# Substitutions in a minibinder against a DUF934 protein

The target is a DUF934 domain-containing protein from Pseudomonadota: MSVLIRDGRVVDNLWPLLPEEEGAAAPLPAAGRILLHLPRWLEESRNPQRAACGVWLQPHEDPELLVPDLPTLPVIALSFPVFTDGRAYSQARLLRQRHGFQGELRAVGDVLRDQLSAMARCGFDAFLLRADQSPEAALAALGGGPRPPWPRWP

The starting design is a 68-residue minibinder: EEELFEIPFEVDGYEFELRIERKRDENGNVYFVVEINVTITDGKFDEELFEDVLYIFYLIIKAFIRRQ

Computed backbone of the complex, before any changes:
């Protein structure tokens, strides 16, 4: 079972990804609180029920496409297909630093405890741990380290 | 030798790139080659931004090496 960590605590995994069914798009749930893949998010631009949904980005997808929606988006999930894929770190930093995104920024996919400090530094504040990761070890990793003691040698 | 990790990281007129490559020497010993490339196209040197990005890269390198 995957565990969601947010604000230094284990929390319930609210906001499942809307499955894509073969041959038909699933309807948006009336209550919202679901993540849409980017193509579906863009397709629903005129649907008022979209306002209660979040967005799931693949690493190749450009977060600039979300800029008009950032003030009201509650959750953006950025995916790590494998731990060696670094593109989501860049997406996170862009959303936080350049565009000032204030909502929840969630790391999903191949999320390992050793990555959490780097993810947090880039602006992630929610982490859907891979099922084989200890939540206790992950919380300890998020306890943060000091800045590295770089030599200030000339 | 095909365990290459790459991040392009563009922030505020800086282009950073981190590359990590896992390699073996002639005796089969594993070692890592880490490259950081920085291009500053405009503006004044921002030490705080530079240090912040390098700290992010440090955390990523540590995670990658511990995974191995």
């Amino acid at each position: 079972m995957s565990v969601l960590i947010r604000d230094g605590r284990v929390v319930d995994n609210l906001w499942p990804l809307l499955p894509e069914e073969e041959g038909a798009a699933a309807p948006l749930p009336a209550a919202g609180r679901i993540l849409l893949h980017l193509p579906r998010w863009l397709e629903e631009s005129r649907n008022p029920q979209r306002a209660a949904c979040g967005v799931w980005l693949q690493p190749h997808e450009d977060p600039e496409l979300l800029v008009p929606d950032l003030p009201t988006l509650p959750v953006i999930a950025l995916s790590f297909p494998v731990f060696t894929d670094g593109r989501a770190y860049s997406q996170a930093r862009l959303l936080r630093q350049r565009h000032g995104f204030q909502g929840e920024l969630r790391a999903v996919g191949d999320v390992l405890r050793d990555q959490l400090s780097a993810m947090a530094r880039c602006g992630f504040d929610a982490f859907l741990l891979r099922a084989d990761q200890s939540p206790e070890a992950a919380l300890a990793a998020l306890g943060g380290g000091p800045r590295p003691p770089w030599p200030r040698w000339p | 030798e095909e365990e290459l990790f790459e991040i392009p990281f563009e922030v505020d007129g800086y282009e950073f790139e981190l590359r990590i490559e896992r390699k073996r020497d002639e005796n089969g010993n594993v070692y890592f080659v880490v490259e950081i490339n920085v291009t500053i196209t405009d503006g004044k040197f921002d030490e705080e931004l530079f240090e912040d990005v390098l700290y992010i890269f440090y955390l990523i390198i540590k995670a990658f090496i511990r995974r191995q």

Below, residues numbered up to 68 are the binder's, and all higher numbers are the target's. The binder's first strand lies along Thr84, Gly86, Tyr89, Ser90 and Arg93. Its helix runs from Arg93 and Arg121, past Ala118 and Asp114, to Phe83 and Leu112.

All structures and outcomes here come from a prediction model, and real binding may differ. Each candidate is made from the incumbent, the best design so far, and compared with it.

## The strand and the helix

Problem: What does F9A/A63S/R66K/Q68T do to the starting design?

Solution: Predicted binding is weaker. Phe9, on the strand, lies against Tyr89, Ser90 and Arg93, whereas alanine offers only a backbone hydrogen bond to Ser90. On the helix, Lys66 hardly reaches Asp114, which Arg66 contacts. The missing ring is a plausible cause, though it is not isolated.

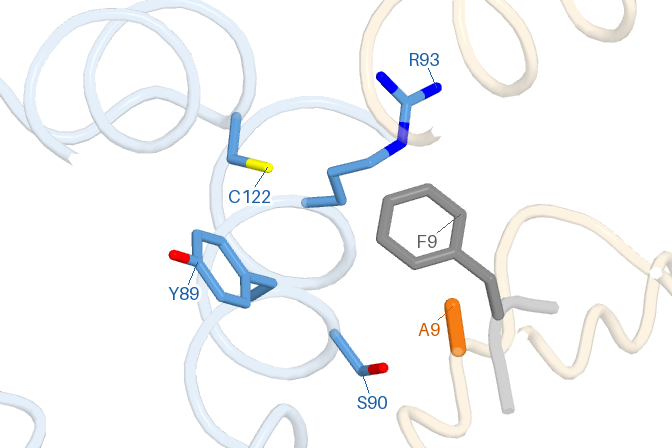
F9A near Tyr89, Ser90 and Arg93, with the old side chain gray, the new one orange and target residues blue. Here and below, any dashes link polar atoms that lie close in one sampled model; a bond that most other predictions lack is treated as absent in the text.

Problem: How does D12S/Y55Q/A63K compare?

Solution: It is far inferior by the score, and the model cannot place it reliably. Glutamine removes a helix ring that contacts Arg121, Arg147 and Pro148, while lysine may crowd the space Ala63 occupies beside Asp114. Without a dependable structure, both explanations are guesses.

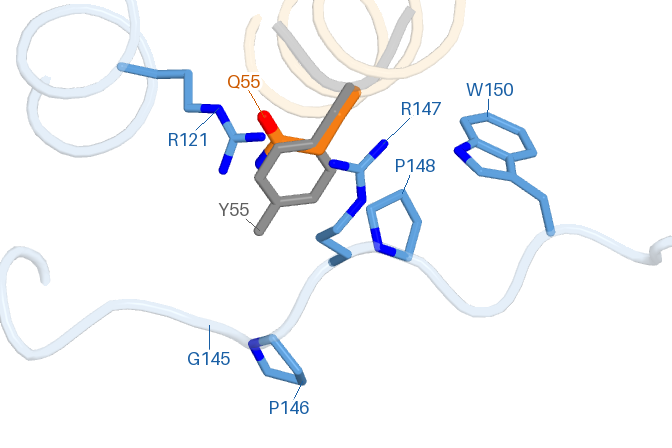
Y55Q laid onto the incumbent's pose, near Arg121, Pro146 and Pro148.

Problem: What follows from Y55P/R67Y, both in the helix?

Solution: The pair is predicted to diminish binding. Tyr67 keeps the contacts with Phe83 and Leu112, but Pro55 retains only Arg121, and Asp52 loses its salt bridge to that arginine. Proline lacks a backbone NH and may distort the helix.

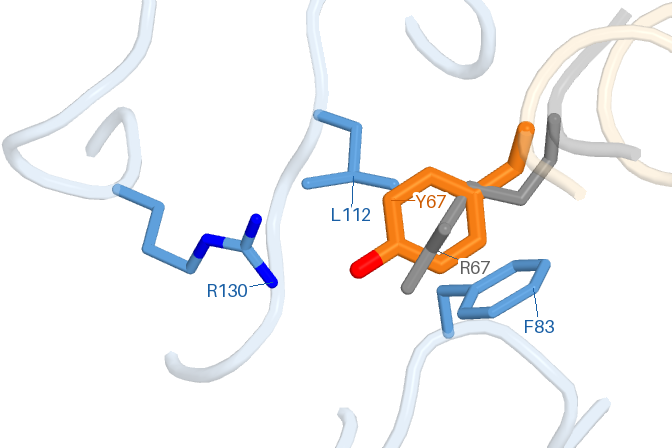
R67Y beside Phe83, Leu112 and Arg130.

Problem: How does the helix respond to D52N/I56F/Y58R?

Solution: Predicted binding is weaker, with no trustworthy placement. Asparagine lacks the charge that pairs Asp52 with Arg93 and Arg121, and phenylalanine may be too bulky where Ile56 meets Arg121 and Cys122.

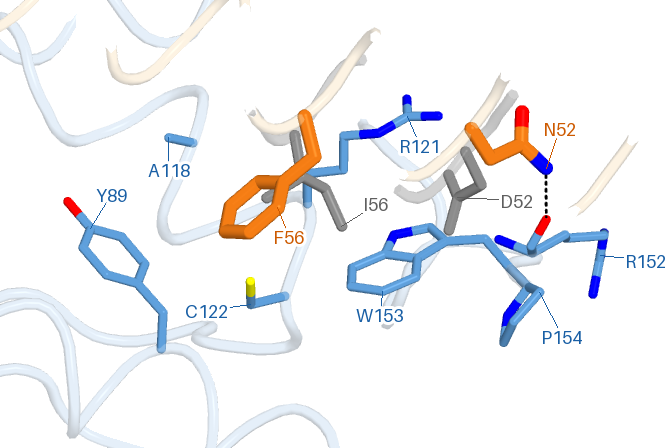
I56F and D52N near Tyr89, Arg121 and Cys122.

## Around Arg93 and Phe83

Problem: What is the effect of V11E/R67H?

Solution: It is predicted to boost binding and becomes the incumbent. Val11, on the strand, only grazes Arg93, but glutamate forms a salt bridge with it. His67 still rests on Phe83 and Leu112 without holding a full positive charge near Arg130. Either substitution could help on this arginine-rich surface.

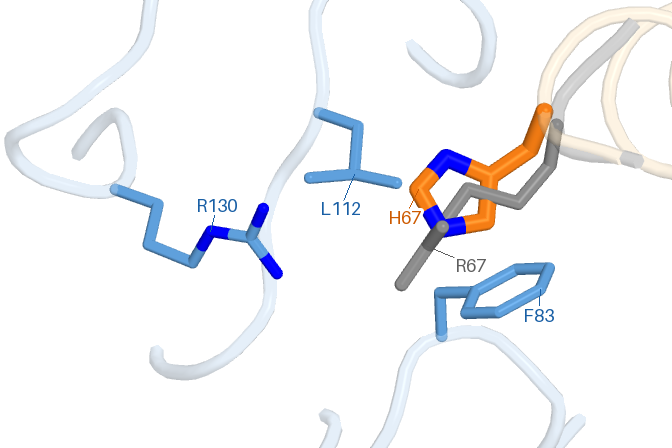
R67H with Phe83, Leu112 and Arg130.

Problem: How does F5M/L49T fare?

Solution: Predicted binding is stronger, so both substitutions carry forward. The contacts do not explain why: on the strand, Met5 keeps Thr84 but gives up Gly86 and Tyr89, and on the helix, Thr49 loses a faint contact with Arg93.

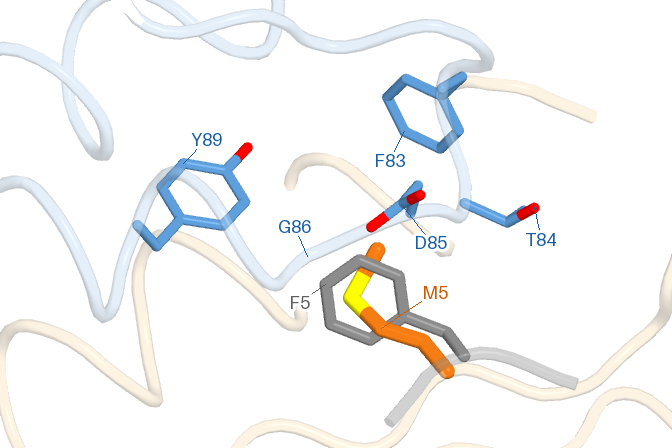
F5M near Thr84, Gly86 and Tyr89.

Problem: What happens to the strand with I7T/F9A?

Solution: Predicted binding is much weaker, and the binder's position becomes uncertain. Ile7 covers Gly86 and Tyr89, next to Phe9. Making one polar and truncating the other probably strips away much of the strand's hydrophobic contact.

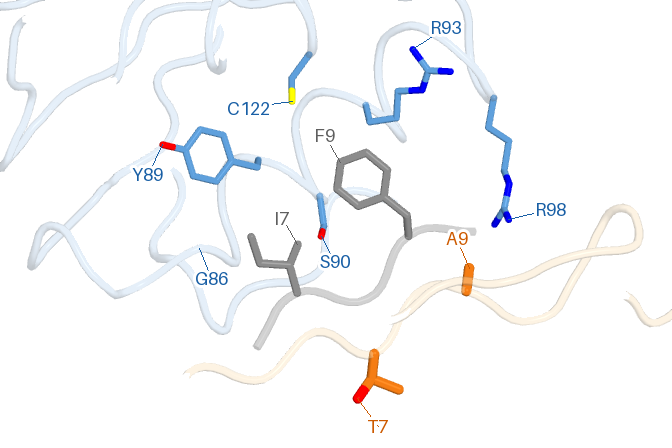
F9A and I7T laid onto the incumbent's pose, near Gly86, Tyr89, Ser90 and Arg93.

Problem: Where does E1Y/E11R stand?

Solution: It is inferior by the score. Arg11 reaches Gln97 but replaces the salt bridge to Arg93 with two neighboring positive charges. Position 1 has no lasting contact either way, so the charge reversal is the likelier cause.

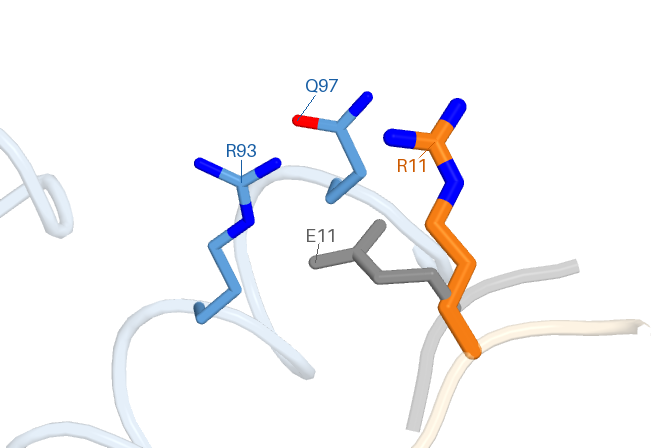
E11R beside Arg93 and Gln97.

Problem: What does I60W/H67T do on the helix?

Solution: It is predicted to diminish binding sharply. Trp60 keeps Tyr89 and adds Thr84, but its large ring may fit poorly where isoleucine sat. Thr67 is short and only brushes Phe83 and Leu112, which histidine covers.

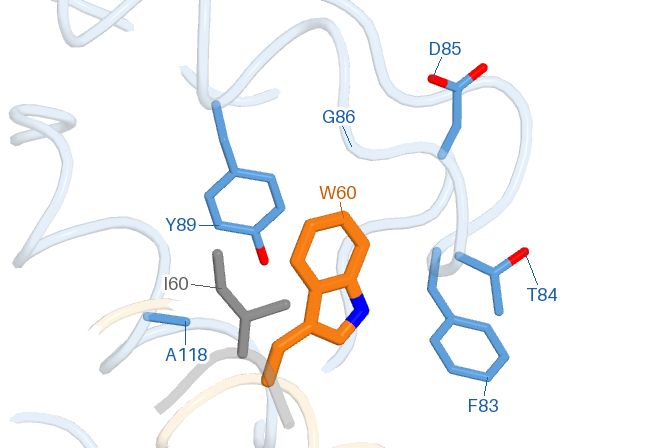
I60W among Phe83, Thr84, Tyr89 and Ala118.

Problem: How do the loop substitutions E2D/D12N compare?

Solution: The score is essentially unchanged, and the incumbent stays. Neither new side chain holds on to the target, which suggests that these positions matter little to the interface.

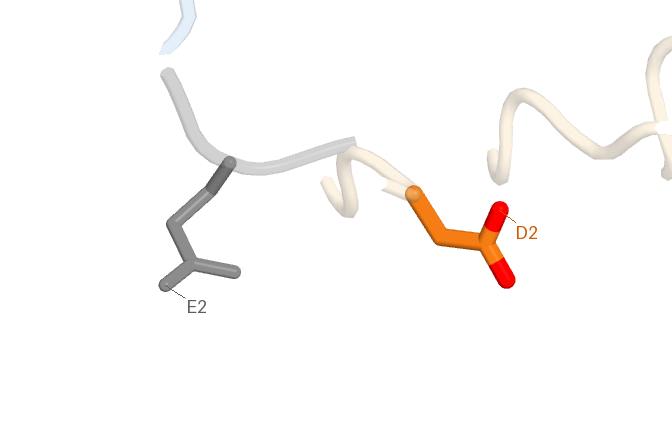
E2D, with the old binder laid onto the new pose and no target residue close enough to draw.

## The helix face and the strand alongside it

Problem: What comes of E48W/D52Q?

Solution: Predicted binding is weaker. Trp48 gains a contact with Arg152, but Gln52 makes only a hydrogen bond to Arg121 in place of salt bridges to Arg93 and Arg121. The lost charge may outweigh the new packing.

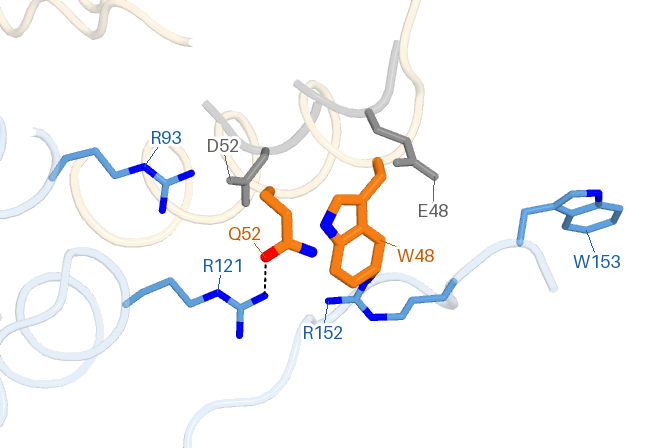
D52Q and E48W near Arg93, Arg121 and Arg152.

Problem: How does D52N/L59Y/A63N perform?

Solution: This candidate is inferior by the score. Asn52 also trades the salt bridges for a hydrogen bond. Tyr59 keeps Ala118 but leaves Ser117 and Arg121 for Gly145 and Pro146. Asn63 bonds to the Asp114 backbone, while Phe64 loses Phe83 and Arg66 loses Asp114, suggesting that the helix sits differently.

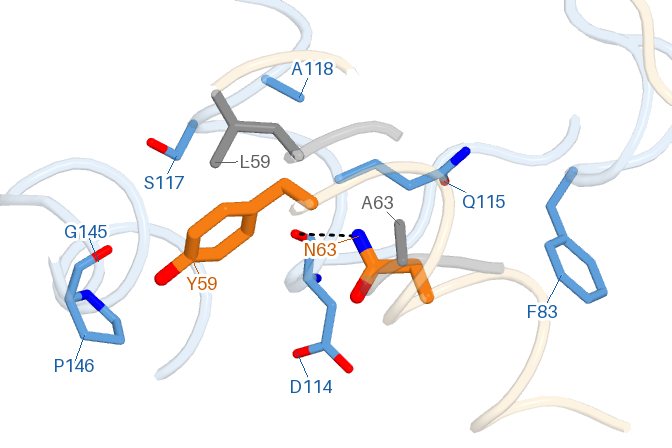
L59Y and A63N near Asp114, Ser117, Ala118 and Pro146.

Problem: What is the result of E1Q/E11P/H67K?

Solution: It is predicted to diminish binding. Pro11 gives up the Arg93 salt bridge and suits a strand poorly. Lys67 still contacts Phe83 and Leu112 but returns a positive charge to the vicinity of Arg130. Both features of V11E/R67H are thus undone.

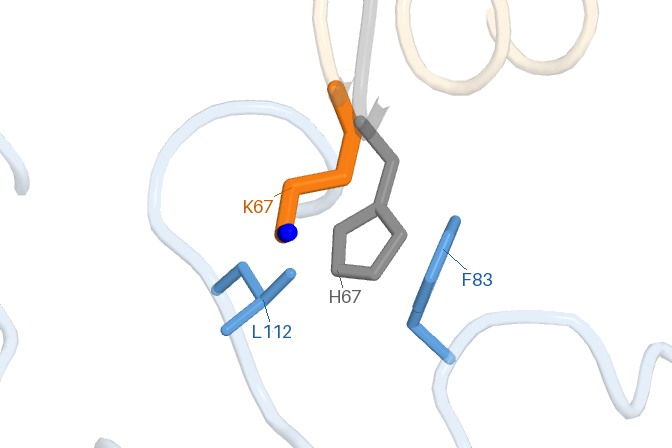
H67K beside Phe83 and Leu112.

Problem: What does M5E/Y55E achieve?

Solution: Predicted binding is far weaker. Glu55 forms a salt bridge with Arg121, but Glu5 sits close to Asp85, another acid. Ile7 also loses Tyr89, and Phe64 loses Phe83. Repulsion at position 5 may unsettle this end of the interface.

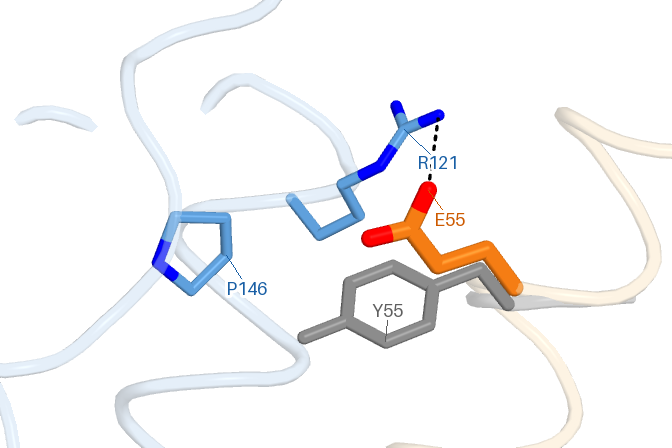
Y55E near Arg121 and Pro146.

Problem: How does F9Y/E48F compare?

Solution: It is much inferior by the score, and no convincing complex emerges. Glu48 has no stable target contact, so suspicion falls on Tyr9, whose added hydroxyl may find no room against Tyr89, Ser90 and Arg93.

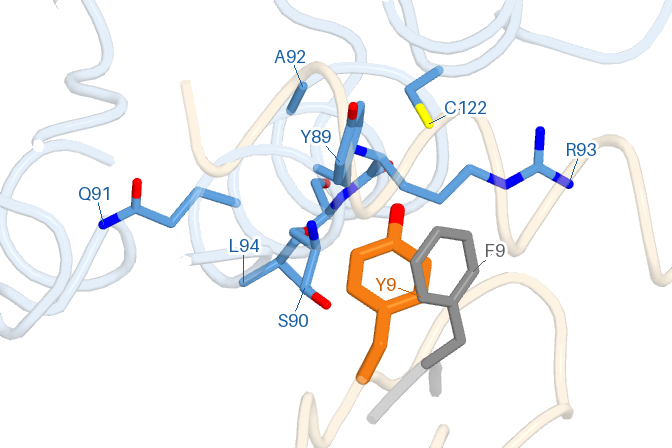
F9Y laid onto the incumbent's pose, near Tyr89, Ser90, Arg93 and Cys122.

## Near Arg98, Thr84 and Arg121

Problem: What follows from E2Y/E10R/F64Y/R66Y?

Solution: Predicted binding is about level, so the incumbent remains. Tyr64 preserves the contacts with Phe83 and Thr84. Arg10 forfeits the strand's salt bridge to Arg98, and Tyr66 scarcely meets Asp114. Those interactions appear dispensable, unless gains and losses cancel.

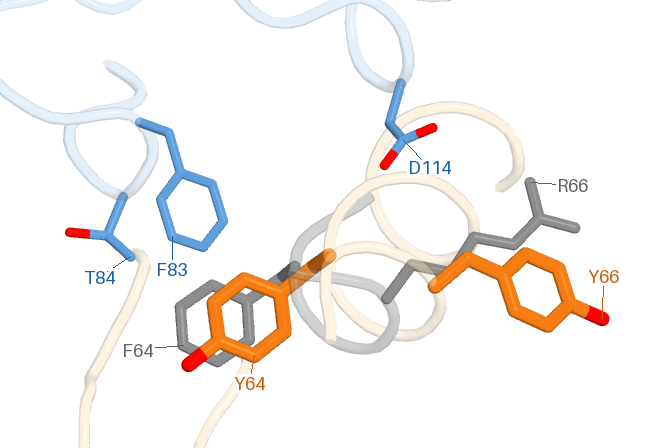
F64Y and R66Y near Phe83, Thr84 and Asp114.

Problem: How does L4T/E10D/Y55E fare?

Solution: Predicted binding is stronger, making this the incumbent. Glu55 pairs with Arg121 and contacts Pro148 and Trp153. Asp10 makes a backbone hydrogen bond with Arg98, Thr4 stays peripheral, and Met5 now reaches Gly86 and Tyr89. Since Y55E is present here too, M5E probably accounts for the earlier loss with M5E/Y55E.

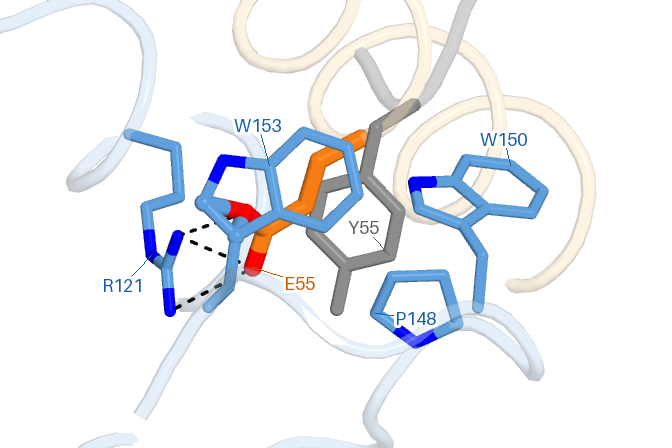
Y55E with Arg121, Pro148 and Trp153.

Problem: What is the effect of E1G/I7V/P8Y/D52E?

Solution: It is superior by the score and takes over as the incumbent. Val7 still covers Gly86 and Tyr89, Tyr8 keeps the backbone hydrogen bond to Ser90, and Glu52 maintains the Arg93 salt bridge. These largely unchanged contacts do not explain the gain. Valine and tyrosine both favor strands, so a more regular backbone is one possibility.

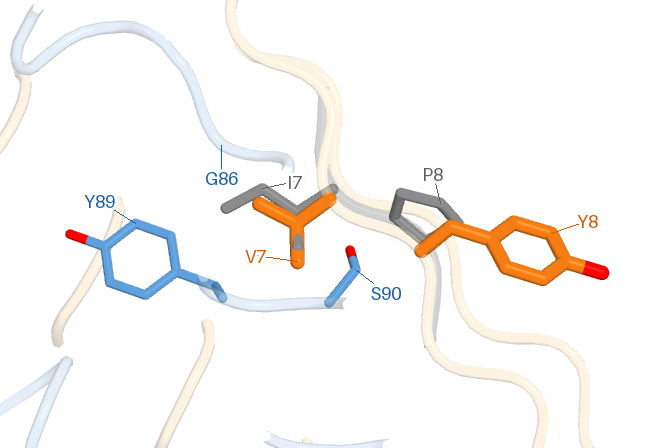
I7V and P8Y along Gly86, Tyr89 and Ser90.

## What this target wants

The best design combines V11E/R67H, F5M/L49T, L4T/E10D/Y55E and E1G/I7V/P8Y/D52E. Its interface is modelled with confidence, and its predicted binding is far stronger than that of the starting design.

Its sequence is: GEETMEVYFDEDGYEFELRIERKRDENGNVYFVVEINVTITDGKFDEETFEEVLEIFYLIIKAFIRHQ

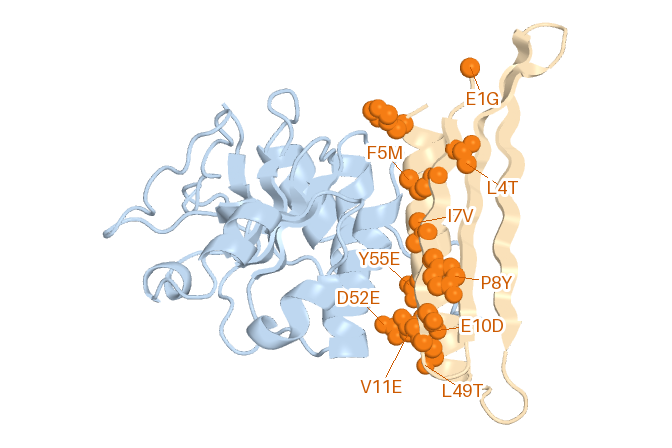
The final complex, with the target pale blue, the binder pale orange and side chains that differ from the start as orange spheres.

The predictions favor a hydrophobic strand face over Thr84, Gly86, Tyr89 and Ser90: methionine at 5, valine or isoleucine at 7, and phenylalanine at 9, with the backbone at 8 bonded to Ser90. On the helix they favor keeping Ile56, Leu59, Ile60 and a small Ala63, with an aromatic ring at 64 and histidine at 67 against Phe83 and Leu112.

Around that core, they favor acids facing the target's arginines: positions 11 and 52 toward Arg93, and 55 toward Arg121. The acid at 10, near Arg98, seems less important.

They disfavor an acid at 5, a positive charge at 11 or 67, a neutral amide at 52, proline at 11 or 55, alanine or tyrosine at 9, and larger side chains at 56, 59, 60 or 63. Every candidate carries several substitutions, so each of these preferences is an inference from combined changes.